Engineer: Our starting design is a 94-residue minibinder, set against a bacterial TfoX N-terminal domain-containing protein; the sequence we have may be just one domain of it.
Target sequence: MAWKKSSEGLKAIFNTALPADPRVKRRQMFGYPSALVNGHLFTGLHEERMVVRLDEAERNELLGVEGACIFEPVPGRPMREYVVLPPSILGDQRALRRWTARALSYVATLPPKGARPTRGTATRKSAAKRPRAAVASASGMTTTGRRRKG
Starting binder sequence: SNLPVTITLLKIEEQKNVDGELVTIYYYTAEVNGNEYLAEAEVKDGKVTFVGLMDFDEGEPVAFDLDKIDIDDEDIPEEERAIMRAVIEDAKAQ

A model of the two together, with the target as the first chain:
């Protein structure tokens, strides 16, 4: 598969659109600028497209805008929670930042992937929300524990 | 105990990472339990420092900075651990 690089113009747009939030990690993924939270990509580039990951309600709202579509980087393989931002939004910095902030808010609720605890992350304060947080964290990670390789 | 993983090397590419460092990136397709993935392994100074996965069946890209995770941690899904081991081993052998 020969994916084309994003233009410098699109990269500049992406760089101005990221929320000012310390949880955001910037990373190049598969050759494209991306932004992640807790190991999940919430916005990024692919070729000449910019995408955001949204919950169902906001995804349906964005899909109502002309030119928005479900992201399908490989034919036949849609990434169903990711929507391609239409030109009307890419050209409107305030709207663009609103959508990336919504994406961050949604994706930040997902169970973390692959991150090692920091001192702030590993505090007992996180455990104090036990009824909800304990259930969510158990469901978001493999907790089999002590399995060694066979 | 190890899940069988089939990987196919697609491409090798040299580029500068976000820190301006020269890295080599190995791109793979991977299959495990009938689920298809795209994977990348980033190599710097002969060491694999990063693995990215894209799960085509769930449509979710995920990132593993190898200095920040334990790839043997069973809290990481078994399929993802198996793919990481396979691409790390292959990228080292290239």
């Amino acid at each position: 598969m020969a994916w084309k690089k994003s233009s410098e113009g699109l990269k500049a747009i992406f760089n101005t659109a990221l929320p000012a939030d310390p949880r955001v990690k910037r990373r190049q993924m598969f050759g494209y600028p991306s932004a992640l939270v807790n190991g999940h990509l919430f916005t990024g580039l692919h070729e000449e497209r910019m995408v955001v990951r949204l919950d169902e309600a906001e995804r349906n709202e964005l899909l109502g805008v002309e030119g928005a579509c479900i992201f399908e980087p490989v034919p036949g393989r849609p990434m169903r929670e990711y929507v391609v931002l239409p030109p009307s939004i890419l050209g409107d910095q305030r709207a663009l930042r609103r959508w990336t902030a919504r994406a961050l808010s949604y994706v930040a609720t997902l169970p973390p992937k692959g991150a090692r605890p920091t001192r702030g992350t590993a505090t007992r304060k996180s455990a104090a929300k036990r009824p909800r947080a304990a259930v969510a964290s158990a469901s978001g990670m493999t907790t089999t524990g002590r399995r060694r390789k066979g | 105990s190890n899940l069988p993983v089939t990987i196919t090397l697609l491409k090798i590419e040299e580029q500068k990472n976000v820190d301006g460092e020269l890295v080599t990136i190995y791109y793979y397709t991977a299959e495990v339990n009938g689920n298809e993935y795209l994977a990348e392994a980033e190599v710097k100074d002969g060491k694999v420092t990063f693995v990215g996965l894209m799960d085509f069946d769930e449509g979710e890209p995920v990132a593993f900075d190898l200095d920040k995770i334990d790839i043997d941690d069973e809290d990481i899904p078994e399929e993802e651990r198996a793919i990481m081991r396979a691409v790390i081993e292959d990228a080292k052998a290239q």
How does the binder sit?

Analyst: Mostly through its strands, against a target surface rich in arginine and lysine. Binder acids answer that charge: E36 pairs with target R77, E42 with R27, E60 with R53 and E80 with K113. Between them lies a greasy patch, where binder Y27, L38 and M54 cover target F30, and P61 rests on L41, M79 and Y82. One binder residue looks out of place: K68 sits near target K25, like charge facing like. All of this is computed, structures and binding effects alike, and the predictions could be mistaken.

Engineer: The first step pairs N2A with E74K, both in binder loops. What happens?

Analyst: The predicted effect is neutral, and the incumbent stays. Neither residue has a steady target contact before or after, although the pose moves somewhat. The likely reason is simply that both positions sit away from the interface, so even a reversal of charge at 74 has little to act on.

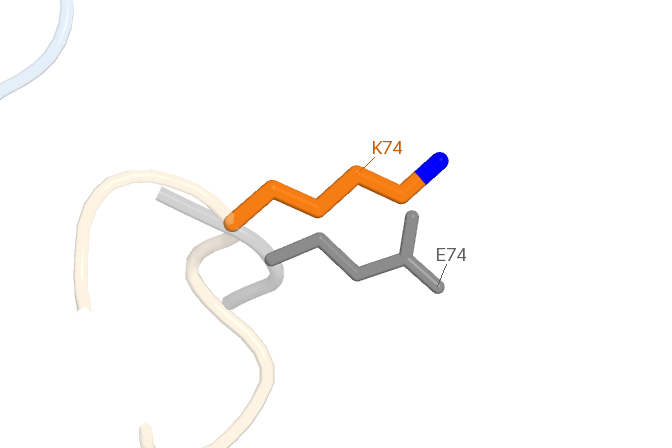
Close-up of E74K, with the old side chain in gray and the new one in orange; no target residue is close enough to be drawn. In every panel, a dashed line is a polar contact in that particular model; a bond that most other predictions lack is treated as absent in the text.

Engineer: Next come N2D, in the same loop, and E36H, on strand 3.

Analyst: This pair is inferior by the score, so the incumbent is kept. Position 2 again touches nothing steadily. At 36, the glutamate's salt bridge with target R77 disappears, and the histidine finds no steady partner. Histidine is a poor stand-in for a full negative charge beside an arginine, which probably accounts for some of the loss.

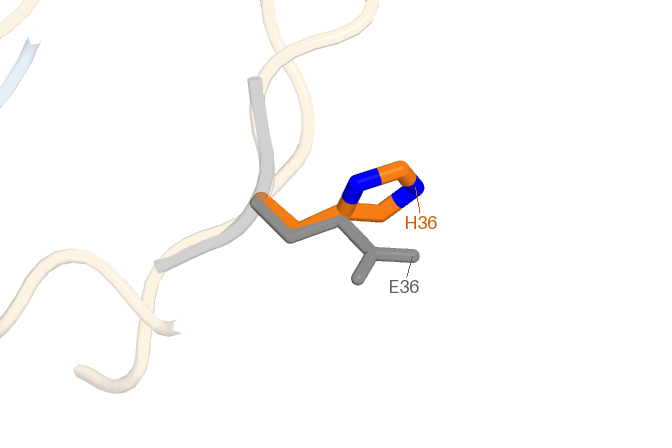
Close-up of E36H, with the old side chain in gray and the new one in orange; no target residue is close enough to be drawn.

Engineer: What about D67N and I69L, in the loop after strand 5?

Analyst: No real change is predicted, and neither substitution is carried forward. D67 has only a marginal contact with target R116, which N67 gives up. I69 lies against G114, and L69 does the same. Isoleucine and leucine are similar in size and greasiness, so an even result there is plausible.

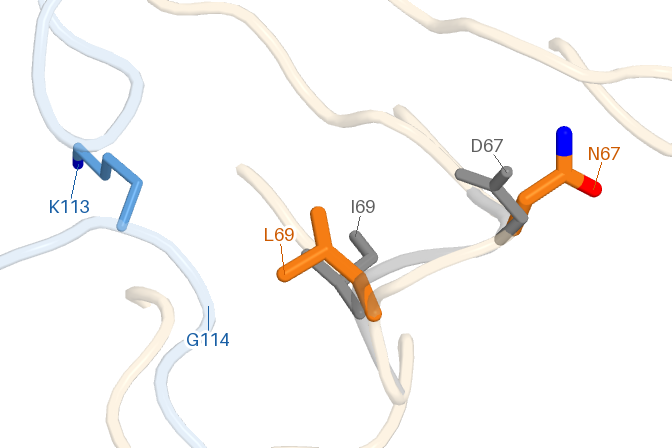
Close-up of I69L and D67N, with target residues K113 and G114.

Engineer: Then D65N on strand 5, together with D75P in a loop.

Analyst: The pair is predicted to destabilize the complex strongly, and the incumbent stands. The listed contacts explain little of so large a drop. D65 only grazes target R27, and N65 loses even that; position 75 has no steady contact in either form. Elsewhere, I69 comes away from G114. Removing a negative charge near an arginine may contribute, but the two substitutions can't be separated.

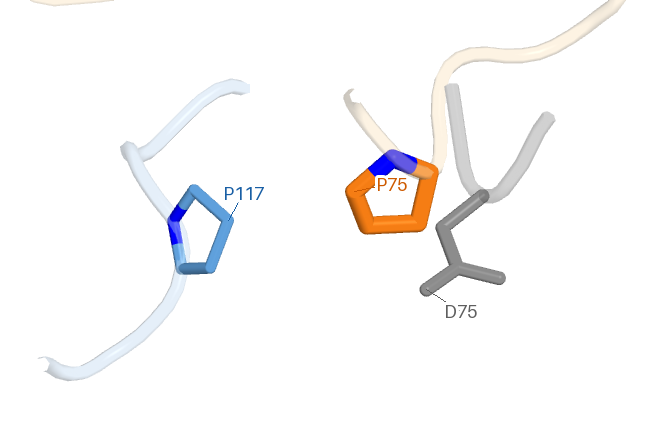
Close-up of D75P, with target residue P117.

Engineer: The next step has E13Y on strand 1 and L38F on strand 3. Does more aromatic surface help?

Analyst: Not here: the predicted effect is negative, and both substitutions are dropped. Y13 trades a faint contact with target K5 for a faint one with G31. F38 keeps L38's contacts with W3 and F30 and adds M1 and A138, so the count at that position actually rises. Meanwhile binder A63 loses its hold on M29. Perhaps the larger ring upsets the fit around it, but the contacts don't settle the matter.

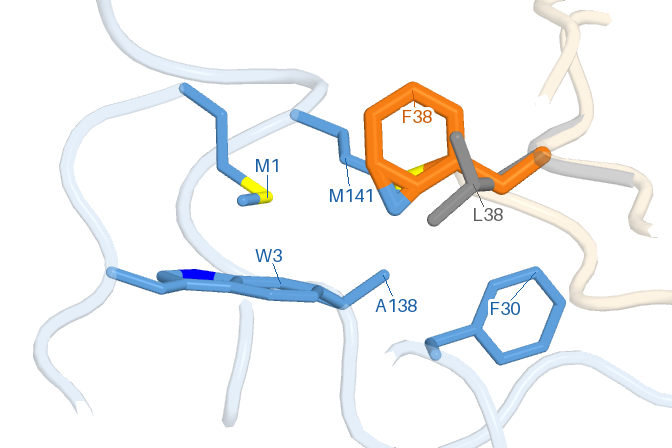
Close-up of L38F, with target residues M1, W3, F30, A138 and M141.

Engineer: Now Q15D on strand 1 with K68E, in the loop after strand 5.

Analyst: This step is superior by the score, and both substitutions enter the incumbent. Q15 has a hydrogen bond to target Q28; D15 instead forms a salt bridge with K5. K68, close to K25 and resting on R116, becomes a glutamate that only skims A115 and R116. Both changes add negative charge against a basic surface, which is a reasonable explanation, though their shares remain unknown.

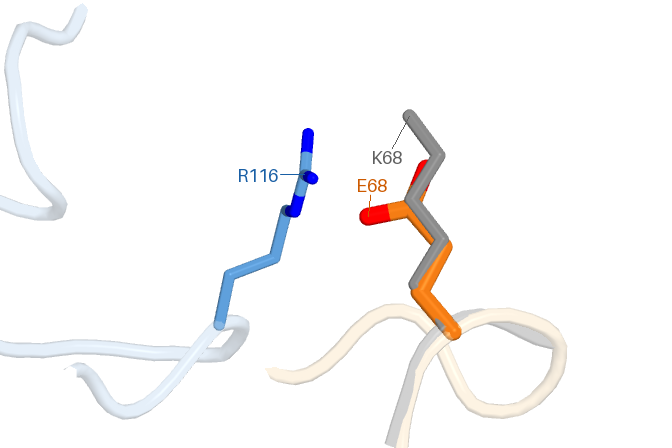
Close-up of K68E, with target residue R116.

Engineer: On that new incumbent, E36W on strand 3 and L53A on strand 4?

Analyst: The combination is far inferior by the score, so the incumbent remains. W36 still lies against target R77, but the salt bridge is gone. As with E36H, it seems the arginine is better served by an acid. L53 and A53 both make only slight contact with F30. Further away, E13 loses a salt bridge with K5, L38 leaves M1 and E40 leaves M29.

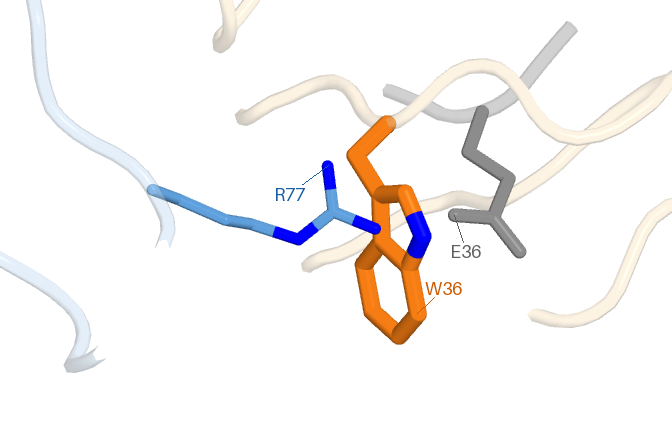
Close-up of E36W, with target residue R77.

Engineer: Next, E42R on strand 3 with D75E in the loop.

Analyst: It is predicted to destabilize the complex, and neither substitution is kept. E42 holds target R27 in a salt bridge; R42 manages only weak contact with Q28 and G31. E75 does gain something, resting on P117 and pairing with K125, yet the step still falls short. A positive charge beside R27 is the probable liability. D15 also loses its bridge to K5, and V18 its contact with R27, while M54 picks up W3.

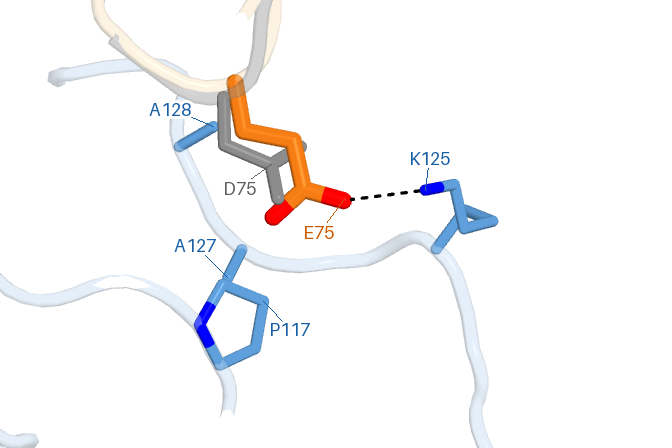
Close-up of D75E, with target residues P117, K125, A127 and A128.

Engineer: Then F50I on strand 4 and D75V in the loop.

Analyst: A large negative effect is predicted, and the incumbent is unchanged. In the incumbent, F50 covers target R27 and M29, while D75 just reaches T123. For the variant, the model offers no placement reliable enough to read contacts from, so the drop can't be traced to either substitution.

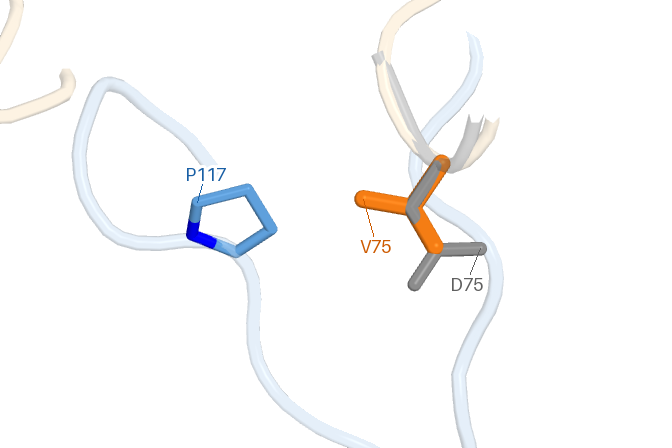
Close-up of D75V laid onto the earlier design's pose, with target residue P117.

Engineer: Two strand 5 substitutions now: E60V and D65E.

Analyst: Together they are predicted to stabilize the complex, and both join the incumbent. That may surprise, since E60 gives up salt bridges with target R53 and K113, and V60 has only light contact with R53 and M79. At 65, the aspartate pairs with R27, while the glutamate pairs with both K25 and R27. The longer acid may reach its basic neighbors more easily. Nearby, A63 gains a backbone-to-backbone hydrogen bond with G39, and F64 settles on K113. Neither substitution can claim the gain alone.

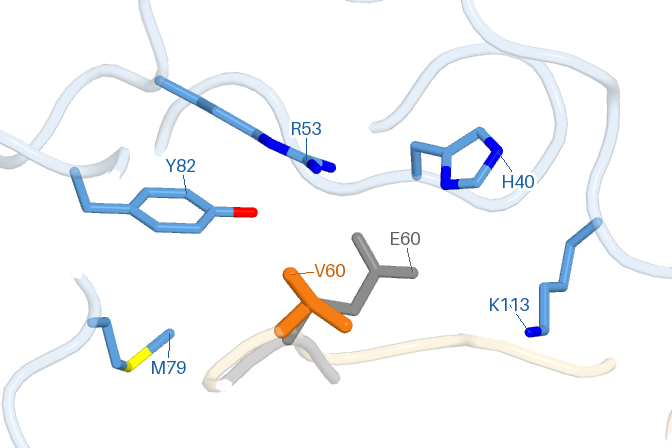
Close-up of E60V, with target residues H40, R53, M79, Y82 and K113.

Engineer: Staying on strand 5, G59W and E65Q?

Analyst: They are strongly inferior by the score, and the incumbent holds. W59 gathers new contacts with target W3, P73, V74 and M79, where G59 barely meets M79 and Y82. But L38 loses M1 and W3, and F56 loses V74, so the bulky ring may be displacing neighbors. Q65, which is uncharged, also lacks the salt bridges to K25 and R27. Either change could be responsible.

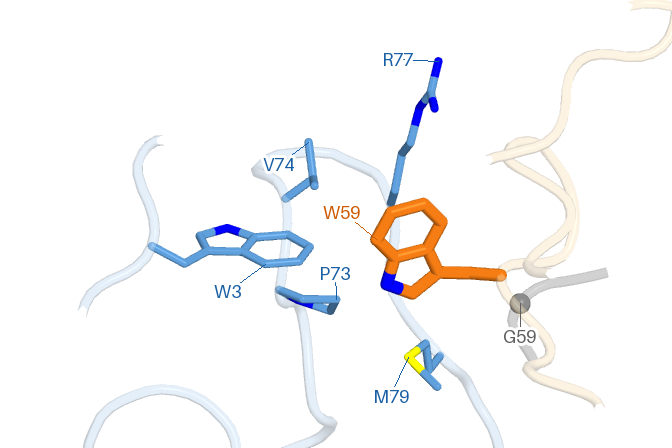
Close-up of G59W, with target residues W3, P73, V74, R77 and M79.

Engineer: Now E40N on strand 3 with P61A on strand 5.

Analyst: This step is far superior by the score, and both substitutions are carried forward. N40 retains E40's side-chain hydrogen bond to the backbone of target F30, and its packing there, but lets go of M29. P61 touches L41, M79 and Y82; A61 keeps L41 and adds backbone hydrogen bonds to L41 and Y82. Proline's ring limits backbone pairing, so its removal plausibly helps. M54 also gains W3, F56 gains M79, and G59 pairs with R80 through the backbone. How the credit divides is unknown.

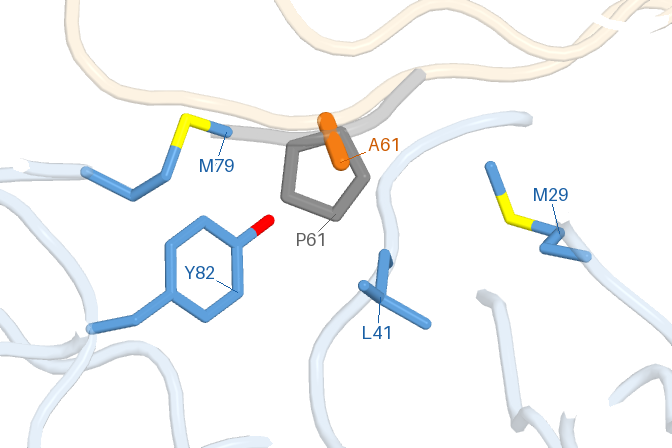
Close-up of P61A, with target residues M29, L41, M79 and Y82.

Engineer: On that background, L10F on strand 1 and E65D on strand 5?

Analyst: The score barely distinguishes this pair from the incumbent, which stays. F10 lies against target M1, where L10 only brushes it. D65 keeps a salt bridge with R27 and forms one with K25, while losing the glutamate's packing on both. Because the negative charge is preserved, the shorter acid probably serves about as well.

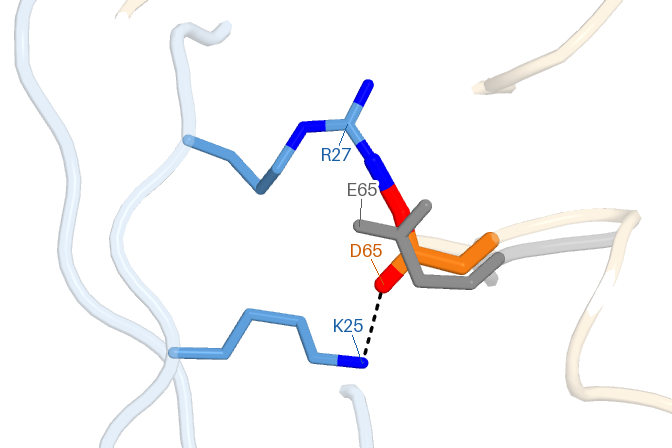
Close-up of E65D, with target residues K25 and R27.

Engineer: D55N on strand 4 and F64Y on strand 5 come next.

Analyst: The predicted effect is again close to nil, and the incumbent is retained. D55 and N55 each make marginal contact with target M79. F64 and Y64 both rest on K113; the ring is common to both, which likely explains the tolerance. Two backbone pairings are lost, E68 with R116 and D70 with G114, without a visible penalty.

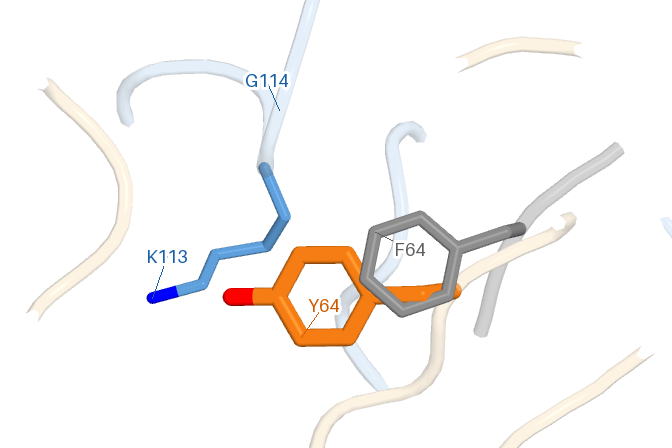
Close-up of F64Y, with target residues K113 and G114.

Engineer: D55N returns, this time with E74P in the loop.

Analyst: Nothing much moves by the score, and neither substitution is adopted. N55 has the same marginal contact with target M79 as before. E74 only grazes A127, and P74 has no steady contact, so there is little binding surface to lose. The backbone pairing between E68 and R116 disappears here too.

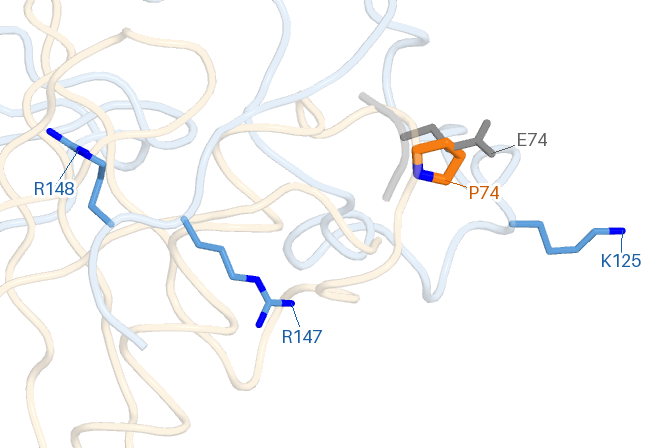
Close-up of E74P, with target residues K125, R147 and R148.

Engineer: And E65D again, now alongside D75A?

Analyst: It comes out level with the incumbent, which therefore stays. D65 once more forms salt bridges with target K25 and R27, in keeping with the idea that either acid suits this spot. D75 has a slight contact with R147 that A75 lacks. D15 loses its bridge to K5, yet the score hardly responds.

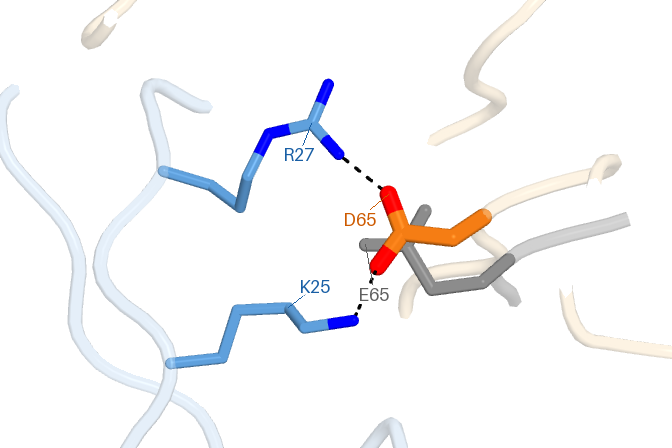
Close-up of E65D, with target residues K25 and R27.

Engineer: Next, N40V on strand 3 with G59F on strand 5.

Analyst: The pair is predicted to destabilize the complex heavily, and the incumbent stands. V40 still packs on target F30, but its side chain can't make the hydrogen bond that N40 has with F30's backbone. F59 gains packing on M79 and R80 and loses G59's backbone pairing with R80 and E81. Losing polar pairing at both positions is a plausible cause, with the shares unresolved.

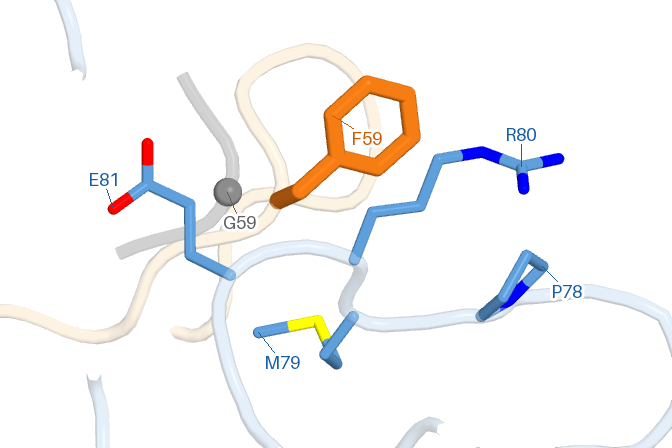
Close-up of G59F, with target residues P78, M79, R80 and E81.

Engineer: What of A63M on strand 5 and P77Y in the loop?

Analyst: The two are neutral by the score, and the incumbent is left as it is. M63 extends A63's packing on target M29 to R27 and L36 and keeps the backbone bond with G39. Y77 reaches A127, A128 and K129, where P77 barely meets K113. Against these gains, E42 swaps its salt bridge with R27 for a hydrogen bond to Q28, and F50 leaves M29. Gains and losses may roughly cancel.

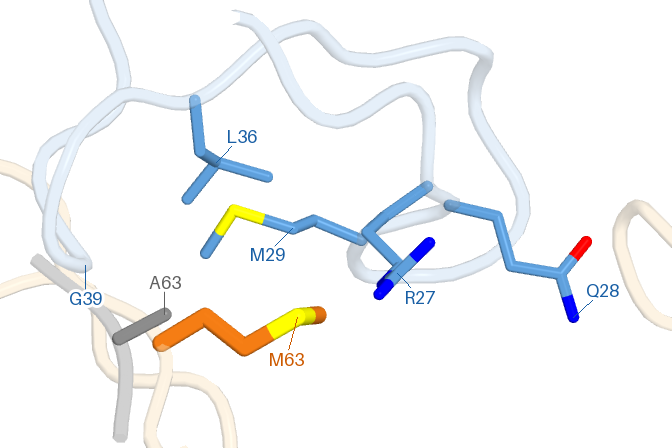
Close-up of A63M, with target residues R27, Q28, M29, L36 and G39.

Engineer: Which design ends up as the overall best?

Analyst: The incumbent formed when E40N and P61A joined Q15D, K68E, E60V and D65E. It is far superior to the start by the score, and its interface is modelled with confidence, though real binding remains untested.
Final binder sequence: SNLPVTITLLKIEEDKNVDGELVTIYYYTAEVNGNEYLANAEVKDGKVTFVGLMDFDEGVAVAFELDEIDIDDEDIPEEERAIMRAVIEDAKAQ

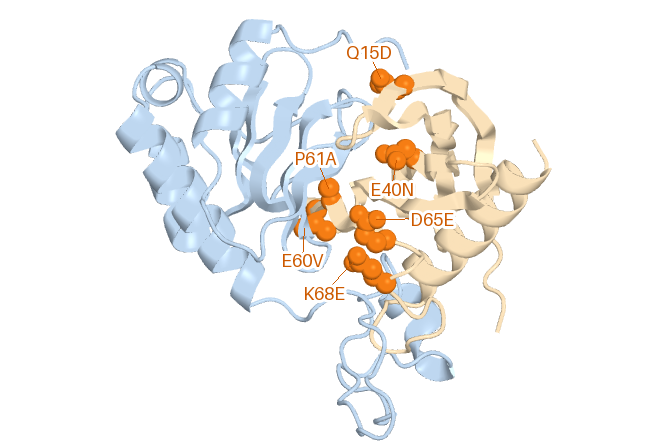
The whole final complex, with the target in pale blue, the binder in pale orange, and the side chains that differ from the start as orange spheres.

Engineer: So what does this target want from a binder?

Analyst: Above all, the predictions favor negative charge facing its basic residues. In the final model, E13 and D15 meet target K5, E36 meets R77, E42 and E65 meet R27, E68 meets K25 and E80 meets K113. Both replacements of E36 accompany losses, as does the arginine at 42. At 65, aspartate and glutamate look interchangeable, while both steps with an uncharged amide there fall sharply, each with a second substitution. Still, charge isn't everything: E60V belongs to a step that improves.

The greasy patch around target M1, W3, F30 and M79 favors fitted hydrophobic side chains: Y27, L38, M54 and F56. Bigger isn't reliably better, since F38 adds contacts in a step that scores worse. F50 covers R27 and M29, and its one replacement comes with a large drop, though not in isolation.

Strand 5 appears to need backbone pairing. The predictions favor a small residue without proline's constraint at 61, and glycine at 59, where both bulky aromatics accompany heavy losses. At 40, a side chain that can hydrogen-bond to F30's backbone looks preferable to a purely greasy one. Positions 63, 64 and 69 accept similar or somewhat larger hydrophobic or aromatic side chains, and 2 and 74 matter little. Position 75 stays uncertain: alanine is tolerated, but proline, valine and glutamate appear only in losing pairs.